Engineer: The target is a MarR family transcriptional regulator from Planktomarina: MTKIPEHHPSPDLEGLIGYNLKRAYVTVSDDFRRALKHDNLSPRLFSALALVKAHPGLSQSALARQLGIERSGIVAMIDELEGRGYVIRKPVPQDRRRQALQLTPAGEEAYKIALGKVQAHEARLLGGLDAGQRDALISILQKIRYQKT

The starting minibinder is: MKTPLEQLKELIKNGVKENDDEIFDVMKKHAADNPELVEFLKETIKELIKKGSRDSIILGDIYDVFKPPY

Computed backbone of the complex, before any changes:
């Protein structure tokens, strides 16, 4: 069998930042998933733990907005994390319609272990970039993300 | 040979969690040229959510990587 070249898009696509961001993200996501396979943490679940750790008391709706996930999808994710003992829901004293999310001690530990594996996966995947290039890349990506209109 | 869509359907039927790497690989190889794959994932996620299946989380993560544009 002759090898079929993997994706060789048009020269026009190759010049688009958005296209290259998407294709790079596929590579990074593939490696991320493999790095956390034994932890049973998908990118969405890892991101949820990170956000809840960073923002104790974060609401379900706020988490959904930050992850870009519809409300029904966020309920399934929180149920999964709660079922694993990583997250709990607490009523907000001033607004019973809100449920505040909090990591448990087991969730904190699971996140710490997973974060270490994520950092290691990025170090291996991006080892061809020096520290200055990595810092510049993060800065450029954040400038794009925080564009306001 | 099976079409990419037939491959995807079979992997999902046989077990989303067990075949998550294979599902990802089908999408990685074929999604750019086969927009029906992304649409099928989108619809399957809706169905899994209605059933209360946590497999919707796995497929949702894969969909996020491959959803349009590009």
């Amino acid at each position: 069998m002759t090898k079929i070249p993997e994706h060789h898009p048009s020269p026009d696509l190759e010049g688009l930042i958005g296209y290259n961001l998407k294709r790079a993200y596929v590579t990074v996501s593939d490696d991320f998933r493999r790095a956390l396979k034994h932890d049973n943490l998908s990118p969405r679940l890892f991101s949820a733990l990170a956000l809840v750790k960073a923002h104790p008391g974060l609401s379900q709706s706020a988490l959904a907005r930050q992850l870009g996930i519809e409300r029904s999808g966020i309920v399934a994710m929180i149920d999964e994390l709660e079922g694993r003992g990583y997250v709990i829901r607490k009523p907000v004293p001033q607004d019973r319609r809100r449920q505040a999310l909090q990591l448990t001690p087991a969730g904190e530990e699971a996140y710490k272990i997973a974060l270490g594996k994520v950092q290691a996966h990025e170090a291996r995947l991006l080892g061809g970039l020096d520290a200055g290039q990595r810092d510049a890349l993060i800065s450029i990506l954040q400038k794009i993300r925080y564009q306001k209109t | 040979m099976k079409t990419p869509l037939e491959q995807l359907k079979e992997l999902i039927k046989n077990g989303v969690k067990e075949n998550d790497d294979e599902i990802f690989d089908v999408m990685k190889k074929h999604a750019a040229d086969n927009p029906e794959l992304v649409e099928f994932l989108k619809e399957t996620i809706k169905e899994l959510i209605k059933k209360g299946s946590r497999d919707s989380i796995i497929l949702g993560d894969i969909y996020d990587v491959f959803k349009p544009p590009y």

Analyst: All structures and outcomes here come from computation, and none reflects a measured affinity.

Engineer: What happens with D61M, V65F and F66Y in the binder?

Analyst: They are predicted to be very damaging, and no reliable binding arrangement emerges. In the starting binder, Asp61 hydrogen-bonds to the target's Ser42 and Arg44 backbone, which methionine's side chain cannot reproduce. Binder Val65 rests against target Tyr25, Val26 and Ser29, and Phe66 against Val26, so larger replacements may also crowd that surface.

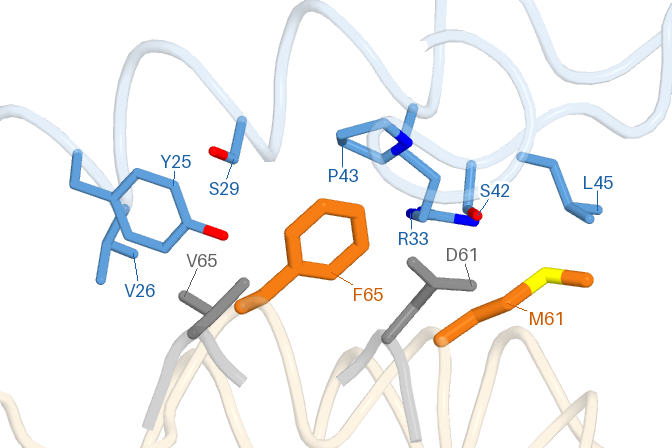
V65F and D61M near target Tyr25, Val26, Ser42 and Pro43, with old side chains gray, new ones orange and target residues blue. These views use one predicted model apiece and draw its polar contacts as dashes; some don't hold up in repeat predictions, and the text doesn't count them.

Engineer: How about F24M, K29Q and Y70F?

Analyst: That design scores below the start. Binder Met24 keeps target Asp30 and Arg33 but loses Ser29, while Phe70 keeps target Gly18, Tyr19 and Lys22 but loses Leu13. Binder Gln29 only grazes target His7. Thinner coverage at positions 24 and 70 may explain the loss.

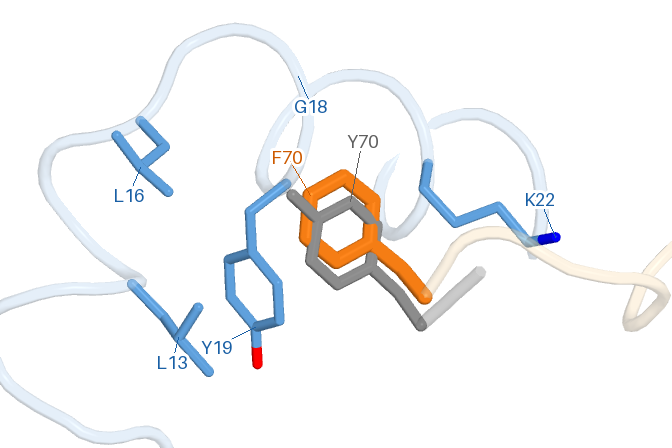
Y70F beside target Leu13, Gly18, Tyr19 and Lys22.

Engineer: And D20W with F66E?

Analyst: The predicted loss is large, with no dependable model of the complex. Tryptophan removes binder Asp20's salt bridges to target Arg33 and Lys37. Glutamate puts a charge where binder Phe66 met the target's hydrophobic Val26. Either swap could be responsible.

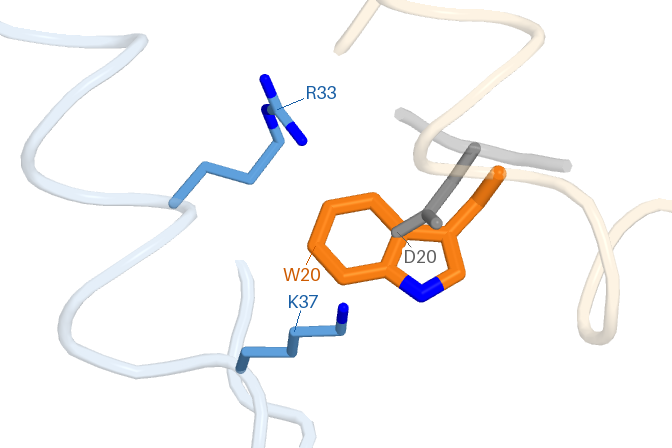
D20W beside target Arg33 and Lys37.

Engineer: What do F24Y and K67I do?

Analyst: They are predicted to be tolerated, scoring about level with the start, which I keep. Binder Tyr24 still lies against target Asp30 and Arg33, though not Ser29. Position 67 bonds to target Lys22 through its backbone, so isoleucine can preserve that link.

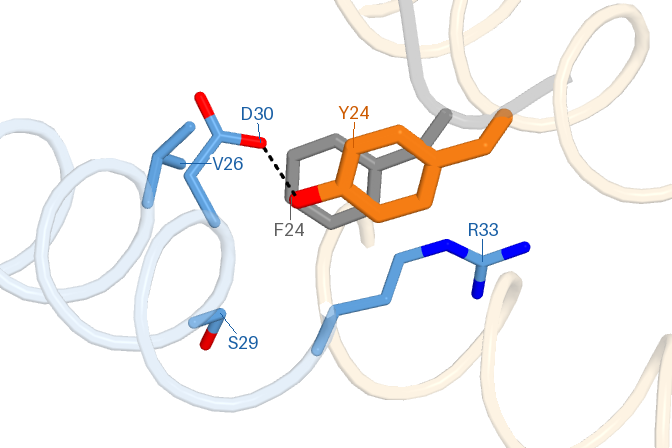
F24Y near target Ser29, Asp30 and Arg33.

Engineer: Suppose F24Y comes with S56Q and D61S.

Analyst: Predicted affinity is lower than the start's. Binder Tyr24 and Gln56 add hydrogen bonds to the target backbone at Asp30 and Gly73, respectively. Binder Ser61 holds target Ser42 and Pro43 but lets go of Arg44. Since Tyr24 was tolerated before, I suspect the other swaps, particularly the shorter side chain at 61.

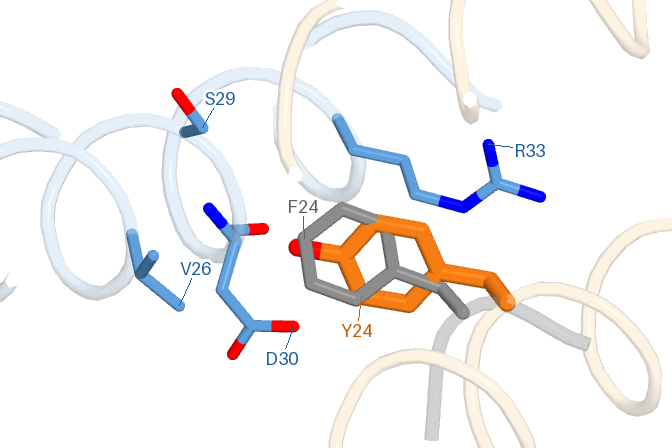
F24Y with target Asp30 and Arg33 nearby.

Engineer: Where does K28I plus D61N land?

Analyst: It scores below the start. Binder Lys28 touched target Val26 and formed a salt bridge with Asp30, whereas isoleucine merely leans on Asp30. Binder Asn61, despite resembling aspartate in shape, makes no lasting contact. Both swaps remove a charge that plausibly complements the target.

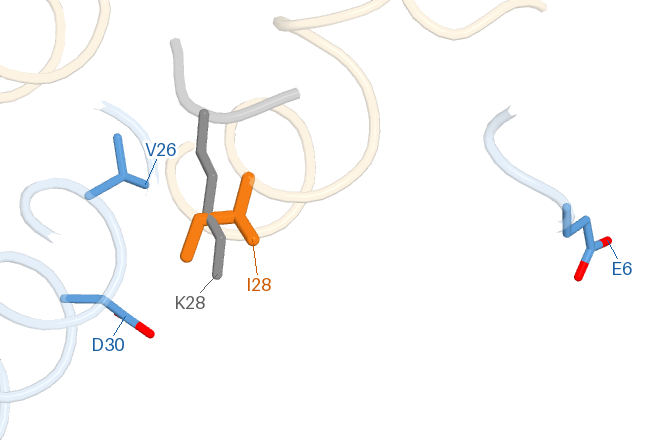
K28I near target Val26 and Asp30.

Engineer: What about D20Q, K28R and P68L?

Analyst: These are predicted to be advantageous, making this the best design so far. Binder Gln20 trades its salt bridges for a hydrogen bond to target Arg33 and contact with Lys37. Binder Arg28 retains the bridge to target Asp30. Binder Leu68, unlike proline, makes a backbone bond to target Lys22, as those from positions 67 and 69 disappear. Binder Lys17 also gains a hydrogen bond to target Asn40. I can't single out a cause, and all three swaps carry forward.

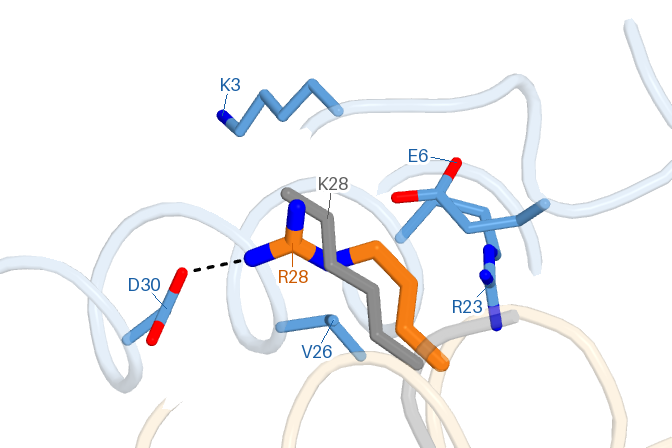
K28R near target Arg23, Val26 and Asp30.

Engineer: From there, what do F24Y, I49A and D64L give?

Analyst: A large predicted loss, with the binder's placement uncertain. Alanine shortens binder Ile49, which touched target Ser72, and leucine removes binder Asp64's salt bridge to target Arg44. Those seem likelier causes than the previously tolerated Tyr24.

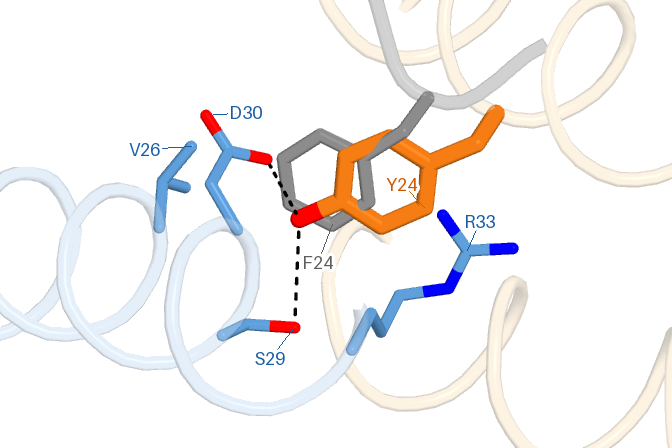
F24Y beside target Val26, Asp30 and Arg33.

Engineer: How do Q20G and P69Q fare?

Analyst: They score below the best design so far. Binder Gly20 has no side chain to reach target Arg33 and Lys37 as glutamine did, and it may loosen the helix. The bond from binder Lys17 to target Asn40 also goes. Binder position 69 just brushes target Lys22 either way, so I suspect the glycine.

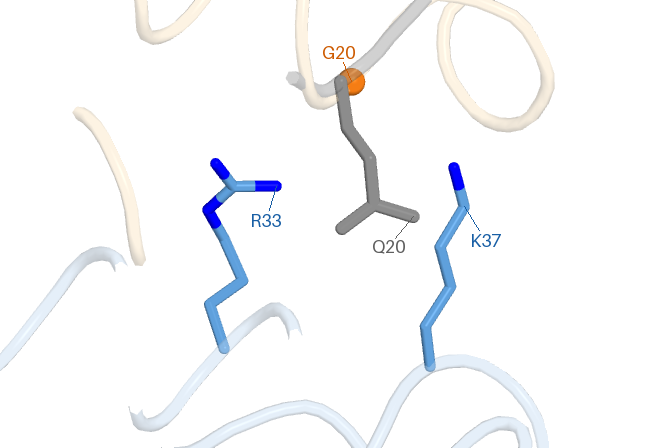
Q20G near target Arg33 and Lys37.

Engineer: And D21E together with F66Q?

Analyst: Predicted affinity is much lower, and the model settles on no convincing complex. Binder Asp21 bridged target Arg33, Arg34 and Lys37. Glutamate keeps the charge, but its extra length may not fit. Glutamine also replaces binder Phe66's hydrophobic contact with target Val26 with a polar group.

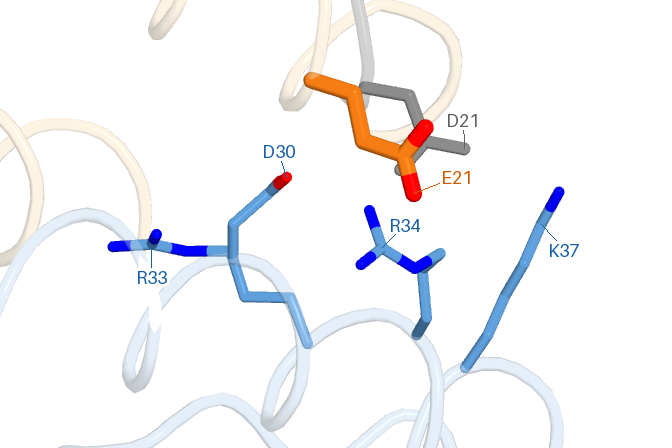
D21E among target Arg33, Arg34 and Lys37.

Engineer: What follows from Q20E and F24K?

Analyst: The pair is predicted to be severely damaging, leaving no trustworthy placement. Binder Glu20 might be expected to suit target Arg33 and Lys37, as aspartate did. Binder Lys24, however, gives up a ring spanning target Val26, Asp30 and Arg33, and could repel that arginine.

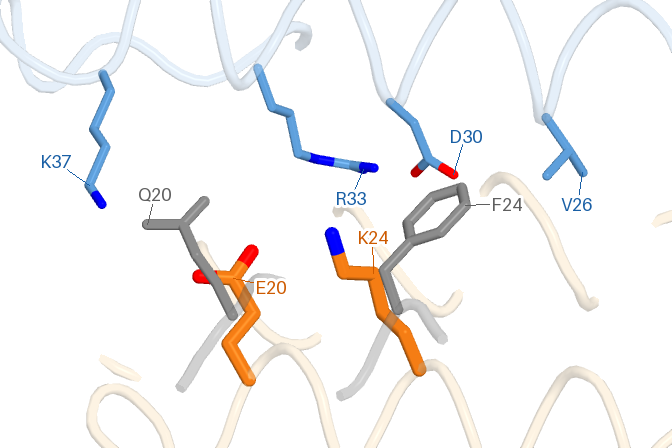
F24K and Q20E near target Val26, Asp30, Arg33 and Lys37.

Engineer: How does F24L with R54Y and V65R compare?

Analyst: It scores far below the best design so far, and the binder shifts. Binder Leu24 hardly reaches target Arg33. Binder Tyr54 spreads over target Leu45, Ala76 and Met77 but forfeits the salt bridge to Glu80. Binder Arg65 gains a bridge to target Asp30 and loses its backbone bond to Lys22. Binder Gln20 also loses its contacts, so the new ones apparently don't compensate.

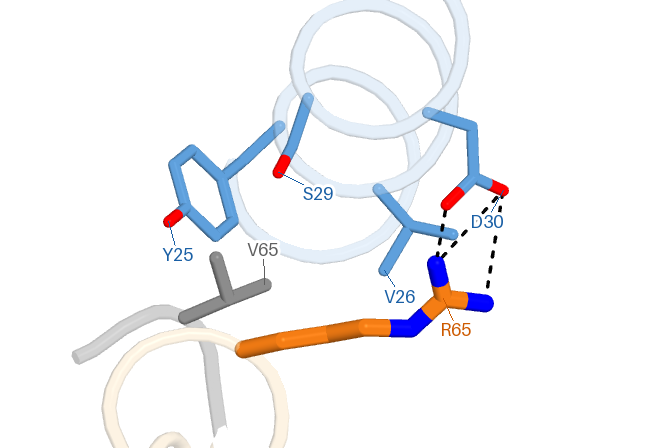
V65R beside target Tyr25, Val26 and Asp30.

Engineer: What about L48D and L68F?

Analyst: That brings a predicted gain, and both swaps enter the best design so far. Binder position 48 has no stable target contact before or after, and Phe68 keeps the backbone bond to target Lys22. Elsewhere, target Arg44 gains contact with binder Ile57 and a salt bridge with Asp61. The swaps' own contacts don't explain the result.

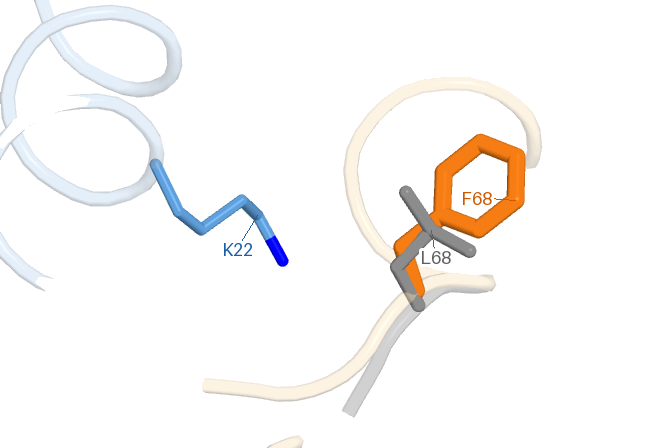
L68F beside target Lys22.

Engineer: And then K17F, K29A and F68L?

Analyst: Predicted affinity is higher, so this becomes the best design so far. The restored binder Leu68 now nestles against target Lys22 and Tyr25 while keeping its backbone bond, which may help. Yet binder Phe17 loses the hydrogen bond to target Asn40, Ala29 loses contact with target Glu6, and the two recent Arg44 interactions vanish. The contacts explain this only partly.

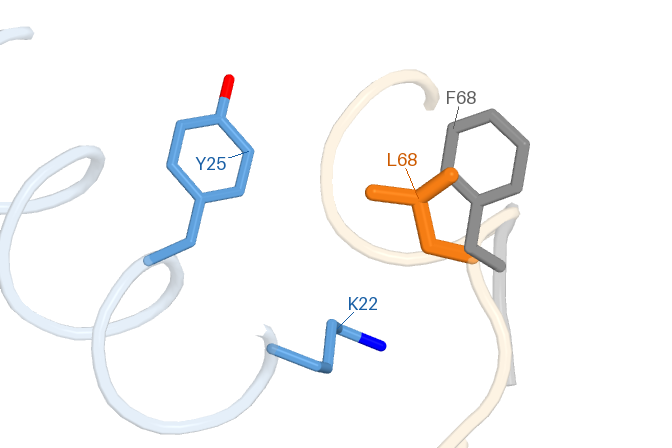
F68L beside target Lys22 and Tyr25.

Engineer: What do R28F, D61E and F66I do to it?

Analyst: They cause a large predicted loss. Binder Phe28 touches target Arg23 and Val26 but cannot bridge to Asp30, and Ile66 exchanges contact with target Val26 for a backbone bond to Lys22. Binder Glu61 keeps its contacts and adds a salt bridge to target Arg33, while binder Asp21 loses its own, perhaps through competition.

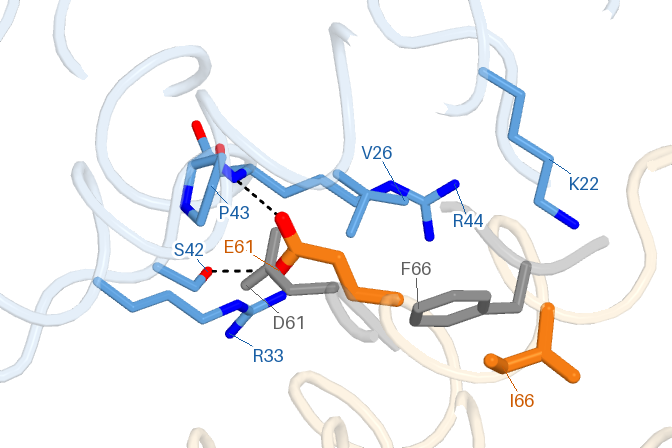
D61E and F66I near target Lys22, Val26, Arg33, Ser42 and Arg44.

Engineer: How about S56F, L68M and Y70L?

Analyst: The design scores far below the best so far. Binder Phe56 gains contact with target Ala76 and Met77, but Met68 retains only its backbone bond to target Lys22. Binder Tyr70 covered target Leu13, Gly18, Tyr19 and Lys22 and made a backbone bond with Arg23, whereas leucine only skims Lys22. The binder's tail seems to lose its anchor.

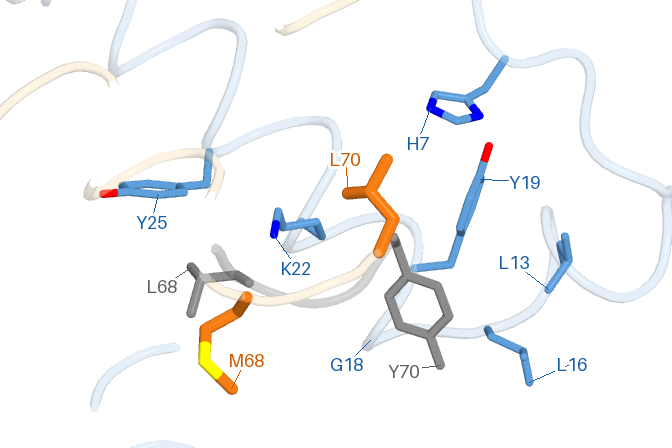
Y70L and L68M near target Leu13, Tyr19, Lys22 and Tyr25.

Engineer: And R28L, G60L and L68R?

Analyst: Predicted affinity is far lower. Binder Leu28 gives up the salt bridge to target Asp30, and Leu60 touches target Arg44 without glycine's backbone bond. Binder Arg68 keeps its backbone bond but loses the snug fit against target Lys22 and Tyr25, possibly through charge repulsion. Binder Tyr70's hold weakens too.

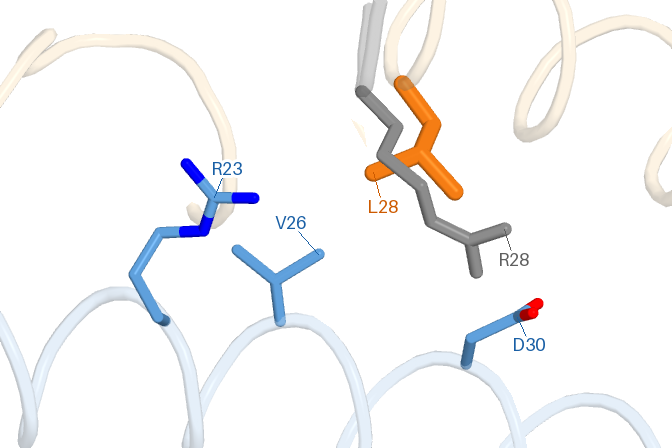
R28L near target Arg23, Val26 and Asp30.

Engineer: What happens with F17M, F24M and I57F?

Analyst: They are predicted to be strongly damaging. Binder position 17 remains peripheral, while Met24 keeps target Asp30 but loses Val26 and Arg33. Binder Phe57 adds target Ala76 to isoleucine's contacts with Leu45, Met77 and Glu80. Losing the ring at 24 may matter, though crowding at 57 is also possible.

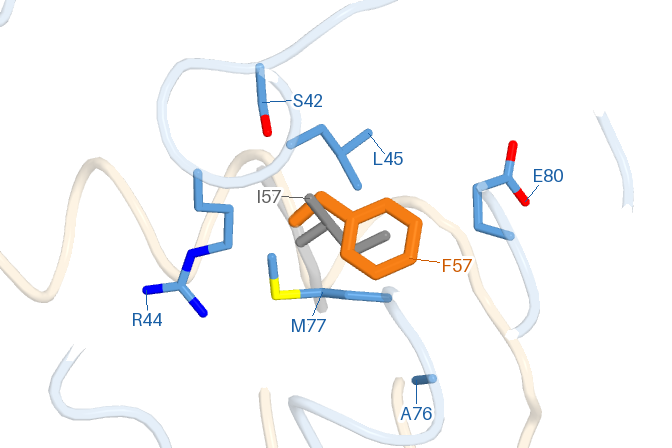
I57F near target Leu45, Ala76, Met77 and Glu80.

Engineer: Which design is best overall?

Analyst: The one carrying K17F, D20Q, K28R, K29A, L48D and P68L. It scores far above the start, with a confidently predicted interface: MKTPLEQLKELIKNGVFENQDEIFDVMRAHAADNPELVEFLKETIKEDIKKGSRDSIILGDIYDVFKLPY

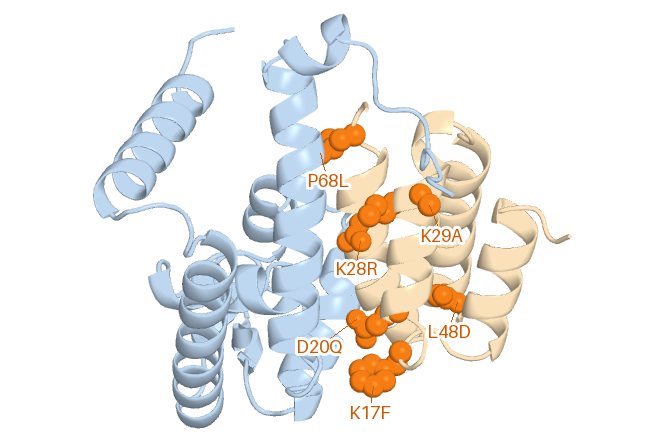
The final complex, with the target pale blue, the binder pale orange and side chains that differ from the start as orange spheres.

Engineer: So what does this target want from a binder?

Analyst: On the binder's second helix, the predictions favor Gln20 and the short, acidic Asp21 facing target Arg33, Arg34 and Lys37. They also favor an aromatic ring at binder position 24 and a positive side chain at 28 to pair with target Asp30.

On the binder's fourth helix, they favor Gly60, Asp61 and Asp64 around target Ser42 to Arg44, Arg54 opposite target Glu80, and Ile57 against target Leu45 and Met77. Binder Val65, Phe66, Leu68 and Tyr70 supply hydrophobic coverage from target Leu13 to Val26, backed by backbone bonds to Lys22 and Arg23.

The predictions argue against replacing binder Asp61 or Phe66, removing the charge at 28, or losing the rings at 24 and 70. Those swaps always came with others, so their individual roles are inferred. Extra contacts alone are a poor guide, since designs that add them while giving up established ones often score lower.